# Design review: a minibinder for a Pyrobaculum protein

The target is the putative phage metallopeptidase domain-containing protein from Pyrobaculum.

Target sequence: MYRIVDIETDIRNVVEKYRLGHLLKAKIAVVYNSSSRSKAVARIWGLGKIFQIAYGLEPAYVIELLPAFTTLTCREKVRAIAHELAHIPSTGNGTTRPHNTAFWRDYKTYSALFKCSDFPSLQRGKA

Starting binder sequence: SEEVDEIFNEEFADKLMEYISKEIENLEDSDEIEEMLENLYEKVKDGEKAKAKLKEMLENTEYALEDVAIKIPNPEKAKELFEKVKALREEVSQ

Every structure here is a computed model, and every binding outcome is a prediction drawn from those models, not a measurement.

## Glutamate 18 to isoleucine, alanine 64 to serine

With both replacements in place, the binder is predicted to bind worse than the starting design. Originally, its Glu18 in helix 2 rests on target Pro98, and its Ala64 in helix 4 on target Trp104. The mutant cannot be placed reliably, so contacts cannot assign the blame. The starting design remains the running best, the parent of each mutant until one improves on it.

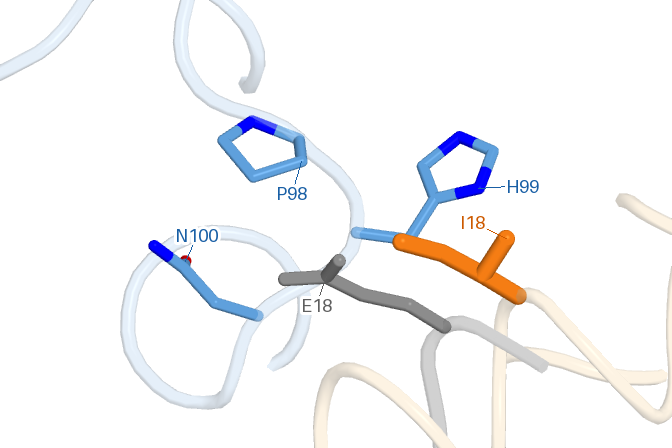
Glutamate 18 to isoleucine is overlaid on the earlier pose, with the old side chain gray, the new one orange, and target Pro98, His99 and Asn100 blue. The close-ups each come from a single predicted structure, whose polar contacts are dashed; only those that persist from model to model count as bonds in the text.

## Glutamate 10 to arginine, serine 21 to aspartate

This pair probably makes a worse binder, according to the prediction. Binder Glu10 only grazes target Thr101, while binder Ser21 lies against target His99. The mutant has no dependable pose. A charge pressed against the target's loop may be costly, but neither replacement is tested alone.

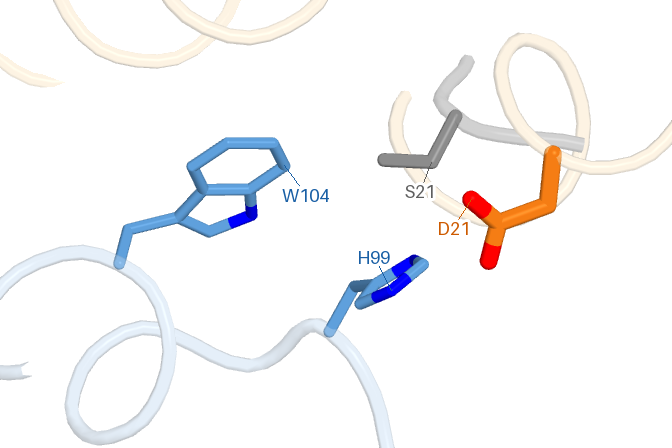
Serine 21 to aspartate is overlaid on the earlier pose beside target His99 and Trp104.

## Glutamate 56 to tryptophan

Following this replacement, the modeled complex shows impaired binding. Binder Glu56 forms a salt bridge with target Arg105, which a bulky, neutral indole cannot reproduce. Losing that pairing is a likely cause, though the mutant's placement is uncertain.

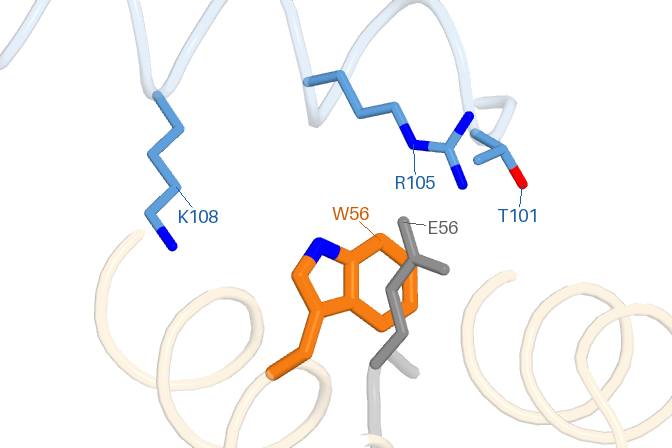
Glutamate 56 to tryptophan appears with target Thr101, Arg105 and Lys108.

## Tyrosine 63 to isoleucine, alanine 64 to tyrosine

With these replacements, the binder is expected to hold the target less well. Binder Tyr63 lies against target Arg79, Trp104, Tyr107 and Lys108, and its backbone hydrogen-bonds to that arginine. No clear pose emerges for the mutant. Removing the broad ring, crowding target Trp104 from position 64, or both could be responsible.

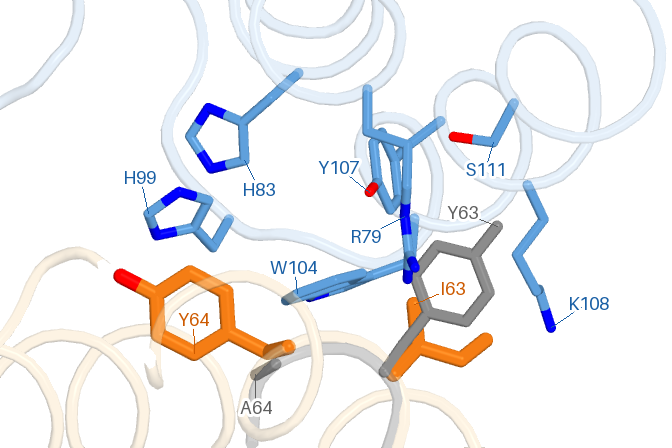
Tyrosine 63 to isoleucine and alanine 64 to tyrosine appear with target residues including Arg79, Trp104 and Tyr107.

## Glutamate 18 to isoleucine

Alone, this replacement is a predicted improvement, and it becomes the running best. Binder Ile18 keeps the contact with target Pro98 and adds target Asn100, while binder Ser21 gains a hydrogen bond to the backbone of target His99. A branched nonpolar side chain may settle against this loop more readily than a carboxylate that must shed water. The result also points to Ser64 as the liability in the first mutant.

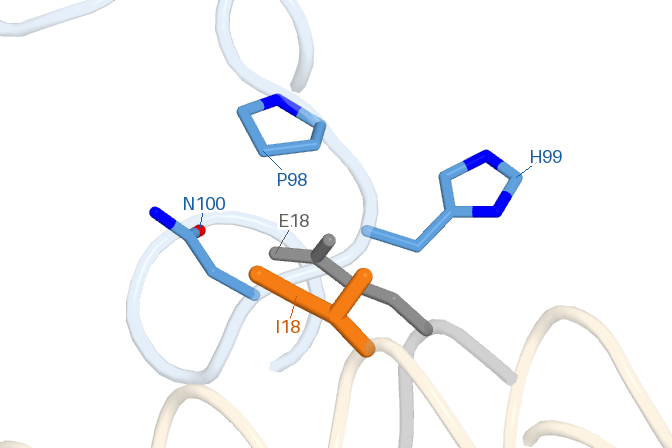
Glutamate 18 to isoleucine appears beside target Pro98, His99 and Asn100.

## Glutamate 59 to threonine

After this replacement, computed binding is weaker than in the running best. Both side chains only brush target Lys108. Elsewhere, binder Met17, Ser21 and Glu56 gain packing against target Asn100, Trp104 and Thr101 respectively, but binder Asn60 loses its hydrogen bond to target Lys108. That loss, or the removal of negative charge near the lysine, may outweigh the gains.

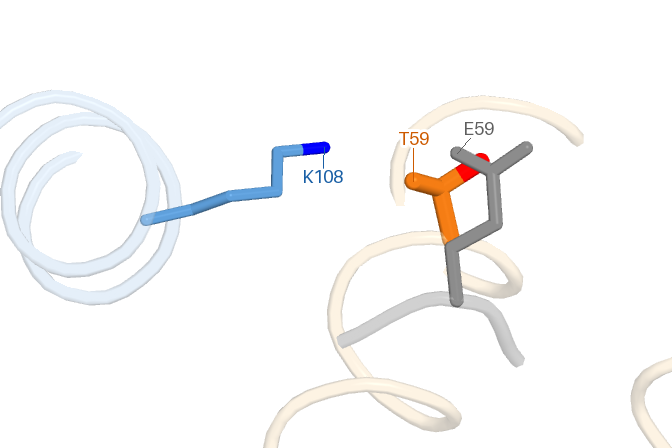
Glutamate 59 to threonine appears beside target Lys108.

## Glycine 47 to alanine

With alanine in place, the binder is predicted to bind about the same. Position 47 sits in a binder loop and makes no lasting target contact with or without the methyl group. The replacement is not carried forward.

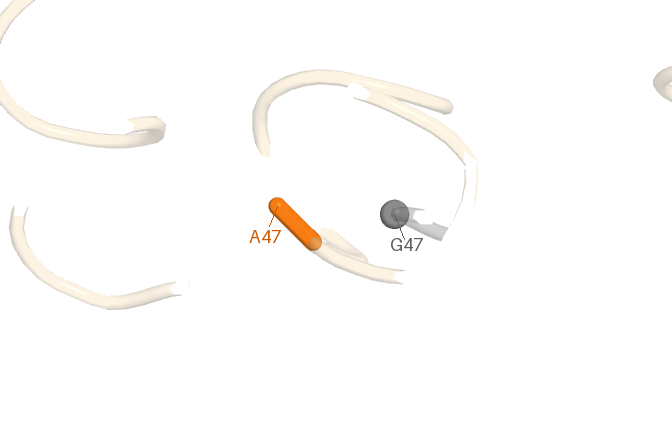
Glycine 47 to alanine appears with no target residue near enough to draw.

## Methionine 17 to leucine

The prediction for this mutant is a poorer binder. Binder Met17 leans on target Trp104, and leucine touches target Asn100 and Thr101 as well. However, binder Ser21, Asn60 and Tyr63 lose their respective hydrogen bonds to target His99, Lys108 and Ser111. Branching may shift the fit of both helices where flexible methionine adapts.

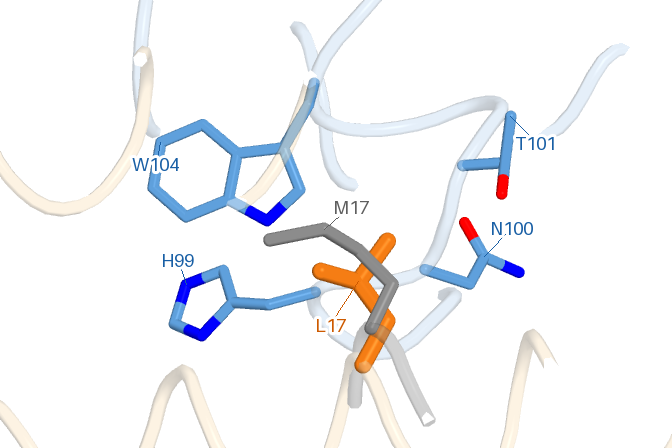
Methionine 17 to leucine appears with target His99, Asn100, Thr101 and Trp104.

## Aspartate 67 to glutamate

Following this replacement, the complex shows severely impaired predicted binding. Binder Asp67, in helix 4, forms a salt bridge with target Arg79 and both touches and hydrogen-bonds to target Tyr107. The mutant has no trustworthy pose. Glutamate keeps the charge but adds a methylene, which suggests that the carboxylate's exact reach matters.

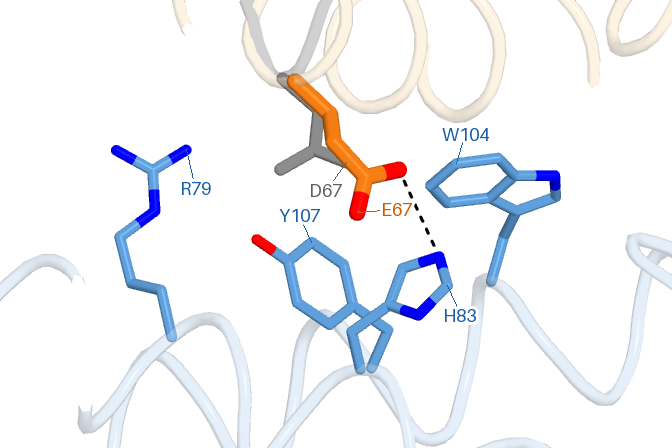
Aspartate 67 to glutamate appears with target Arg79, His83, Trp104 and Tyr107.

## Glutamate 34 to leucine, lysine 71 to arginine

With both in place, the binder is predicted to bind better and becomes the running best. Binder Lys71 scarcely reaches target His83, whereas arginine hydrogen-bonds to it, packs against it and target Val41, and forms a salt bridge with target Glu84. Binder Asp67 also gains contacts with target His83 and Trp104, although binder Asn60 and Tyr63 give up hydrogen bonds and the tyrosine leaves target Trp104.

Position 34, in helix 3, has no persistent target contact. Arginine's broad guanidinium group is therefore the more visible explanation, but its effect is not isolated.

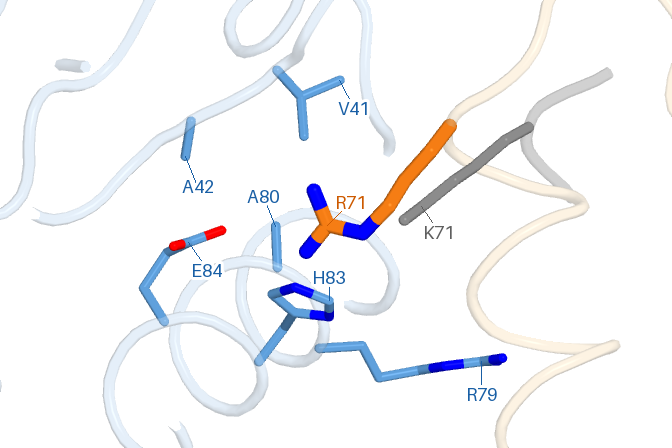
Lysine 71 to arginine appears with target residues including Val41, His83 and Glu84.

## Isoleucine 18 to glutamine

This is probably a worse binder, as modeled. Either side chain rests on target Pro98 and Asn100, so the contacts do not explain the difference. A preference for nonpolar surface here would fit the earlier gain over glutamate.

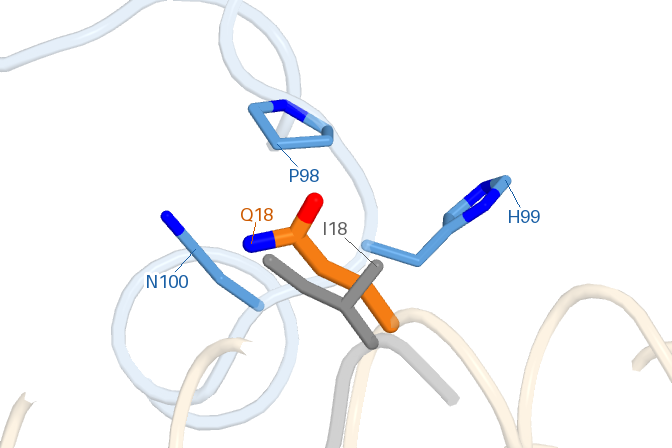
Isoleucine 18 to glutamine appears beside target Pro98, His99 and Asn100.

## Glutamate 59 to lysine

After this charge reversal, predicted binding falls sharply. In the running best, binder Glu59 now packs against target Lys108 and forms a salt bridge with it, while lysine holds no stable contact. Attraction probably turns to repulsion, consistent with the milder loss from neutral threonine.

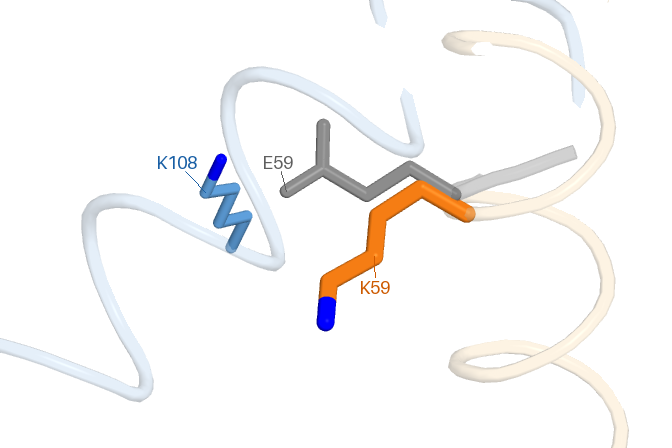
Glutamate 59 to lysine appears beside target Lys108.

## Isoleucine 18 to methionine, tyrosine 63 to arginine

With this pair in place, the binder is expected to bind far worse. Binder Ile18 covers target Pro98 and Asn100, and binder Tyr63 covers target Tyr107 and Lys108. The mutant's pose is unresolved. Arginine beside that lysine could be unfavorable, but methionine may contribute too.

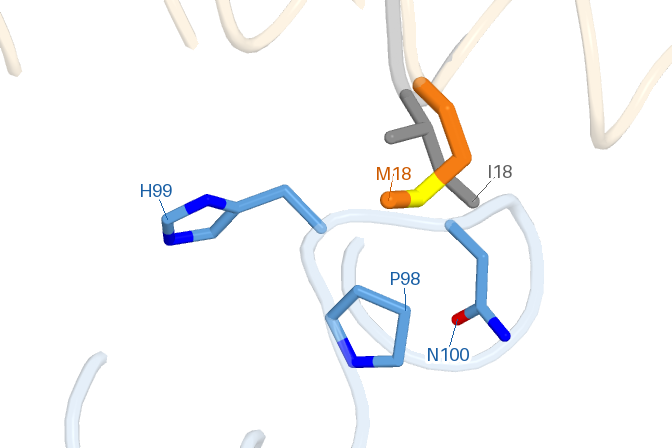
Isoleucine 18 to methionine is overlaid on the earlier pose beside target Pro98, His99 and Asn100.

## Glutamate 56 to tryptophan, isoleucine 70 to arginine

The computed result is a much worse binder. The replacements remove binder Glu56, which pairs with target Arg105, and binder Ile70, which sits against target Glu76. No reliable new contacts are available. Tryptophan is already unfavorable alone in the starting design, so arginine's share remains unknown.

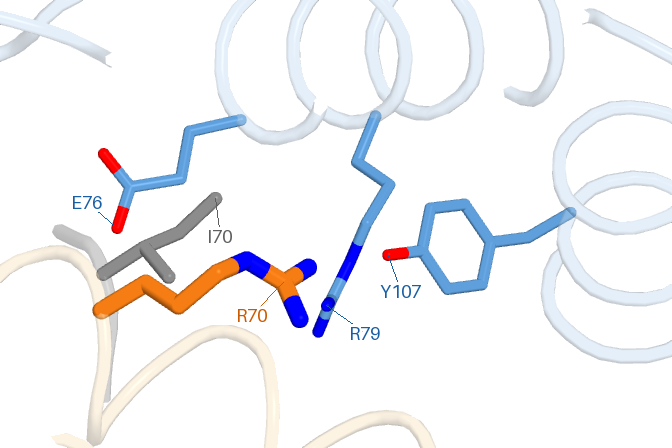
Isoleucine 70 to arginine is overlaid on the earlier pose beside target Glu76, Arg79 and Tyr107.

## Isoleucine 7 to glutamate, isoleucine 18 to glutamate

Following these replacements, the modeled complex shows weaker binding. Binder position 7, in helix 1, has no sustained target contact either way, and position 18 still meets target Pro98 and Asn100. The contacts offer no explanation, though the result agrees with isoleucine being preferred at 18.

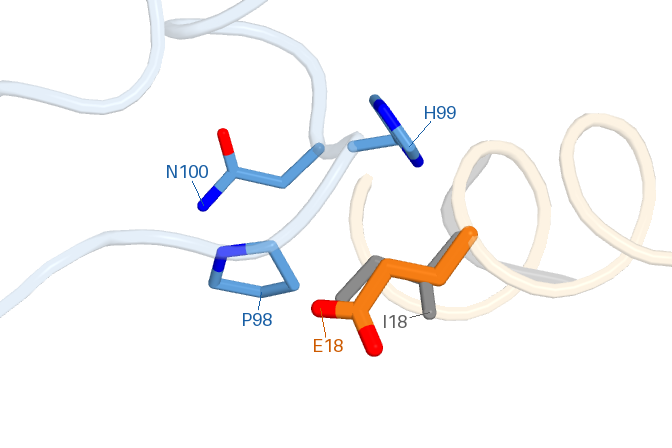
Isoleucine 18 to glutamate appears beside target Pro98, His99 and Asn100.

## Isoleucine 18 to glutamate, alanine 64 to glycine

With these two in place, the binder is predicted to bind less well. Binder Glu18 retains the loop contacts, but Gly64 hardly reaches target Trp104. Binder Asp67 loses target His83 and Trp104, while binder Asn60 and Tyr63 regain contacts with target Lys108 and Arg79 respectively. Glycine may loosen both packing and helix, but its effect cannot be separated from glutamate's.

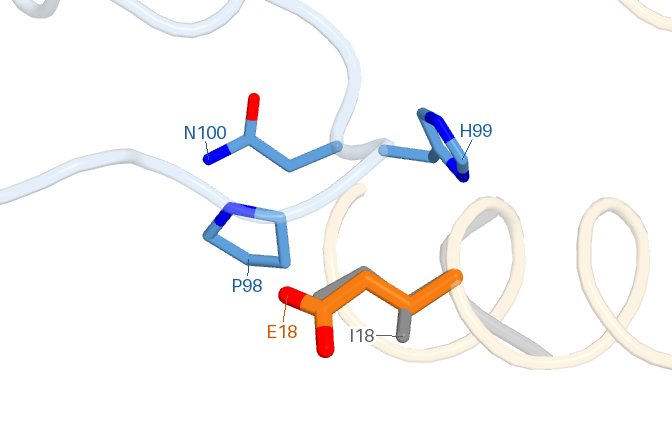
Target Pro98, His99 and Asn100 are drawn with the replacement of isoleucine 18 by glutamate.

## Alanine 13 to arginine, tyrosine 63 to glutamate

By prediction, this is a far poorer binder. Binder Ala13 only skims target Thr101, whereas binder Tyr63 supplies packing against target Tyr107 and Lys108. The mutant cannot be positioned with confidence. Loss of the ring would fit all the Tyr63 mutants, though each carries a second replacement.

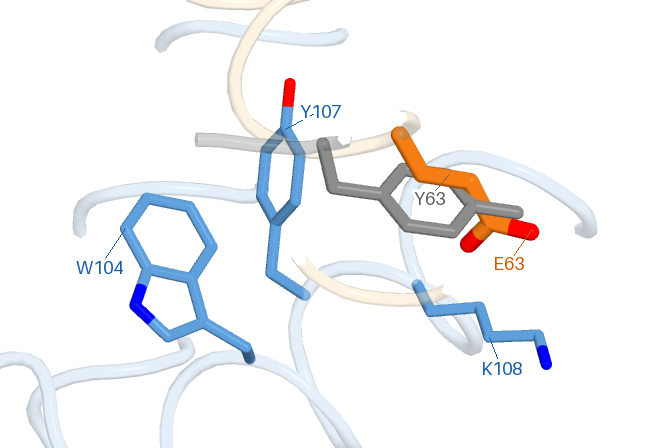
Tyrosine 63 to glutamate is overlaid on the earlier pose beside target Trp104, Tyr107 and Lys108.

## Methionine 36 to leucine, asparagine 60 to leucine

Following these replacements, the complex shows greatly improved predicted binding, and the mutant becomes the running best. Binder Asn60 touches target Trp104, while Leu60 also reaches target Arg105 and Lys108. Binder Ile18 loses its contact with target Pro98.

Leucine plausibly fills a nonpolar patch formed by the indole and the hydrocarbon stems of the basic residues. Position 36, in helix 3, makes no regular target contact, but a contribution through the binder's fold cannot be excluded.

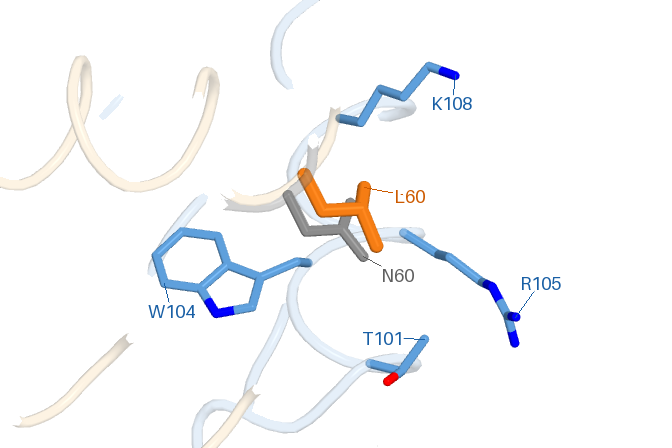
Asparagine 60 to leucine appears with target Thr101, Trp104, Arg105 and Lys108.

## Leucine 60 to phenylalanine, arginine 71 to lysine

With both in place, the binder is predicted to bind far worse. Binder Phe60 keeps target Trp104 and Arg105 but trades target Lys108 for Thr101. Binder Arg71 by now only grazes target Val41 and His83, and lysine makes no steady contact. Binder Glu59 loses its packing against target Lys108 and binder Asp67 leaves target His83, despite added packing by binder Ile18 and Tyr63. The larger ring may displace helix 4, but either replacement could be responsible.

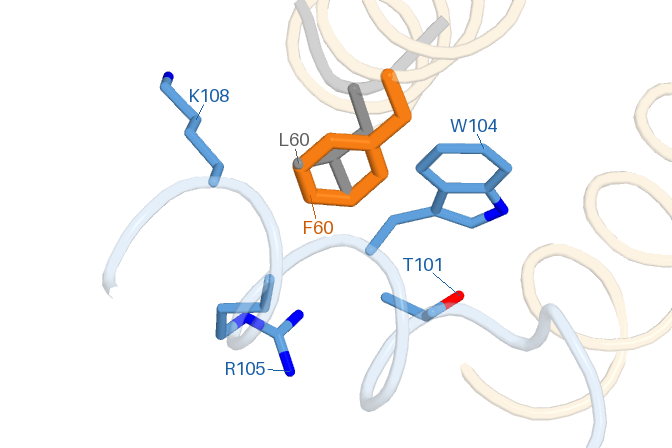
Leucine 60 to phenylalanine appears with target Thr101, Trp104, Arg105 and Lys108.

## The resulting design and the target's preferences

The overall best design carries glutamate 18 to isoleucine, glutamate 34 to leucine, methionine 36 to leucine, asparagine 60 to leucine and lysine 71 to arginine. It is predicted to bind far better than the start, with a confidently modeled interface.

Final binder sequence: SEEVDEIFNEEFADKLMIYISKEIENLEDSDEILELLENLYEKVKDGEKAKAKLKEMLELTEYALEDVAIRIPNPEKAKELFEKVKALREEVSQ

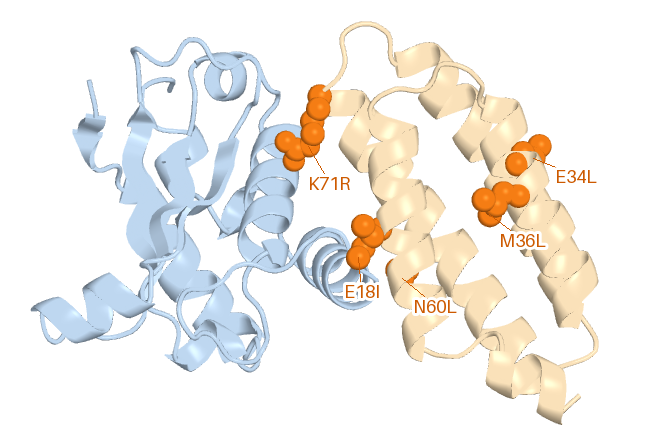
The final complex shows the target in pale blue, the binder in pale orange and the side chains that differ from the start as orange spheres.

The predictions favor closely fitted nonpolar side chains around target Trp104, supplied by binder helices 2 and 4: flexible Met17, aliphatic Leu60 and small Ala64. Binder Tyr63 extends this surface over target Tyr107 and Lys108, and binder Ile70 meets target Glu76. Along the target's loop, isoleucine at 18 fares better than glutamate or glutamine, while binder Asp14 and Ser21 hydrogen-bond to target Thr101 and His99 respectively.

Around that center, they favor acidic binder residues: Glu56 facing target Arg105, which binder Glu10 also reaches, Glu59 facing target Lys108, and short Asp67 beside target His83 and Tyr107. Arginine appears preferable to lysine at 71, although its support, like that for Leu60 and Tyr63, comes from paired replacements.

The predictions argue against positive charge at 59, tryptophan at 56 and, less directly, changes to Tyr63 or Ala64. Even conservative replacements deserve caution, since leucine at 17 weakens modeled binding despite touching more of the target, and glutamate at 67 weakens it greatly.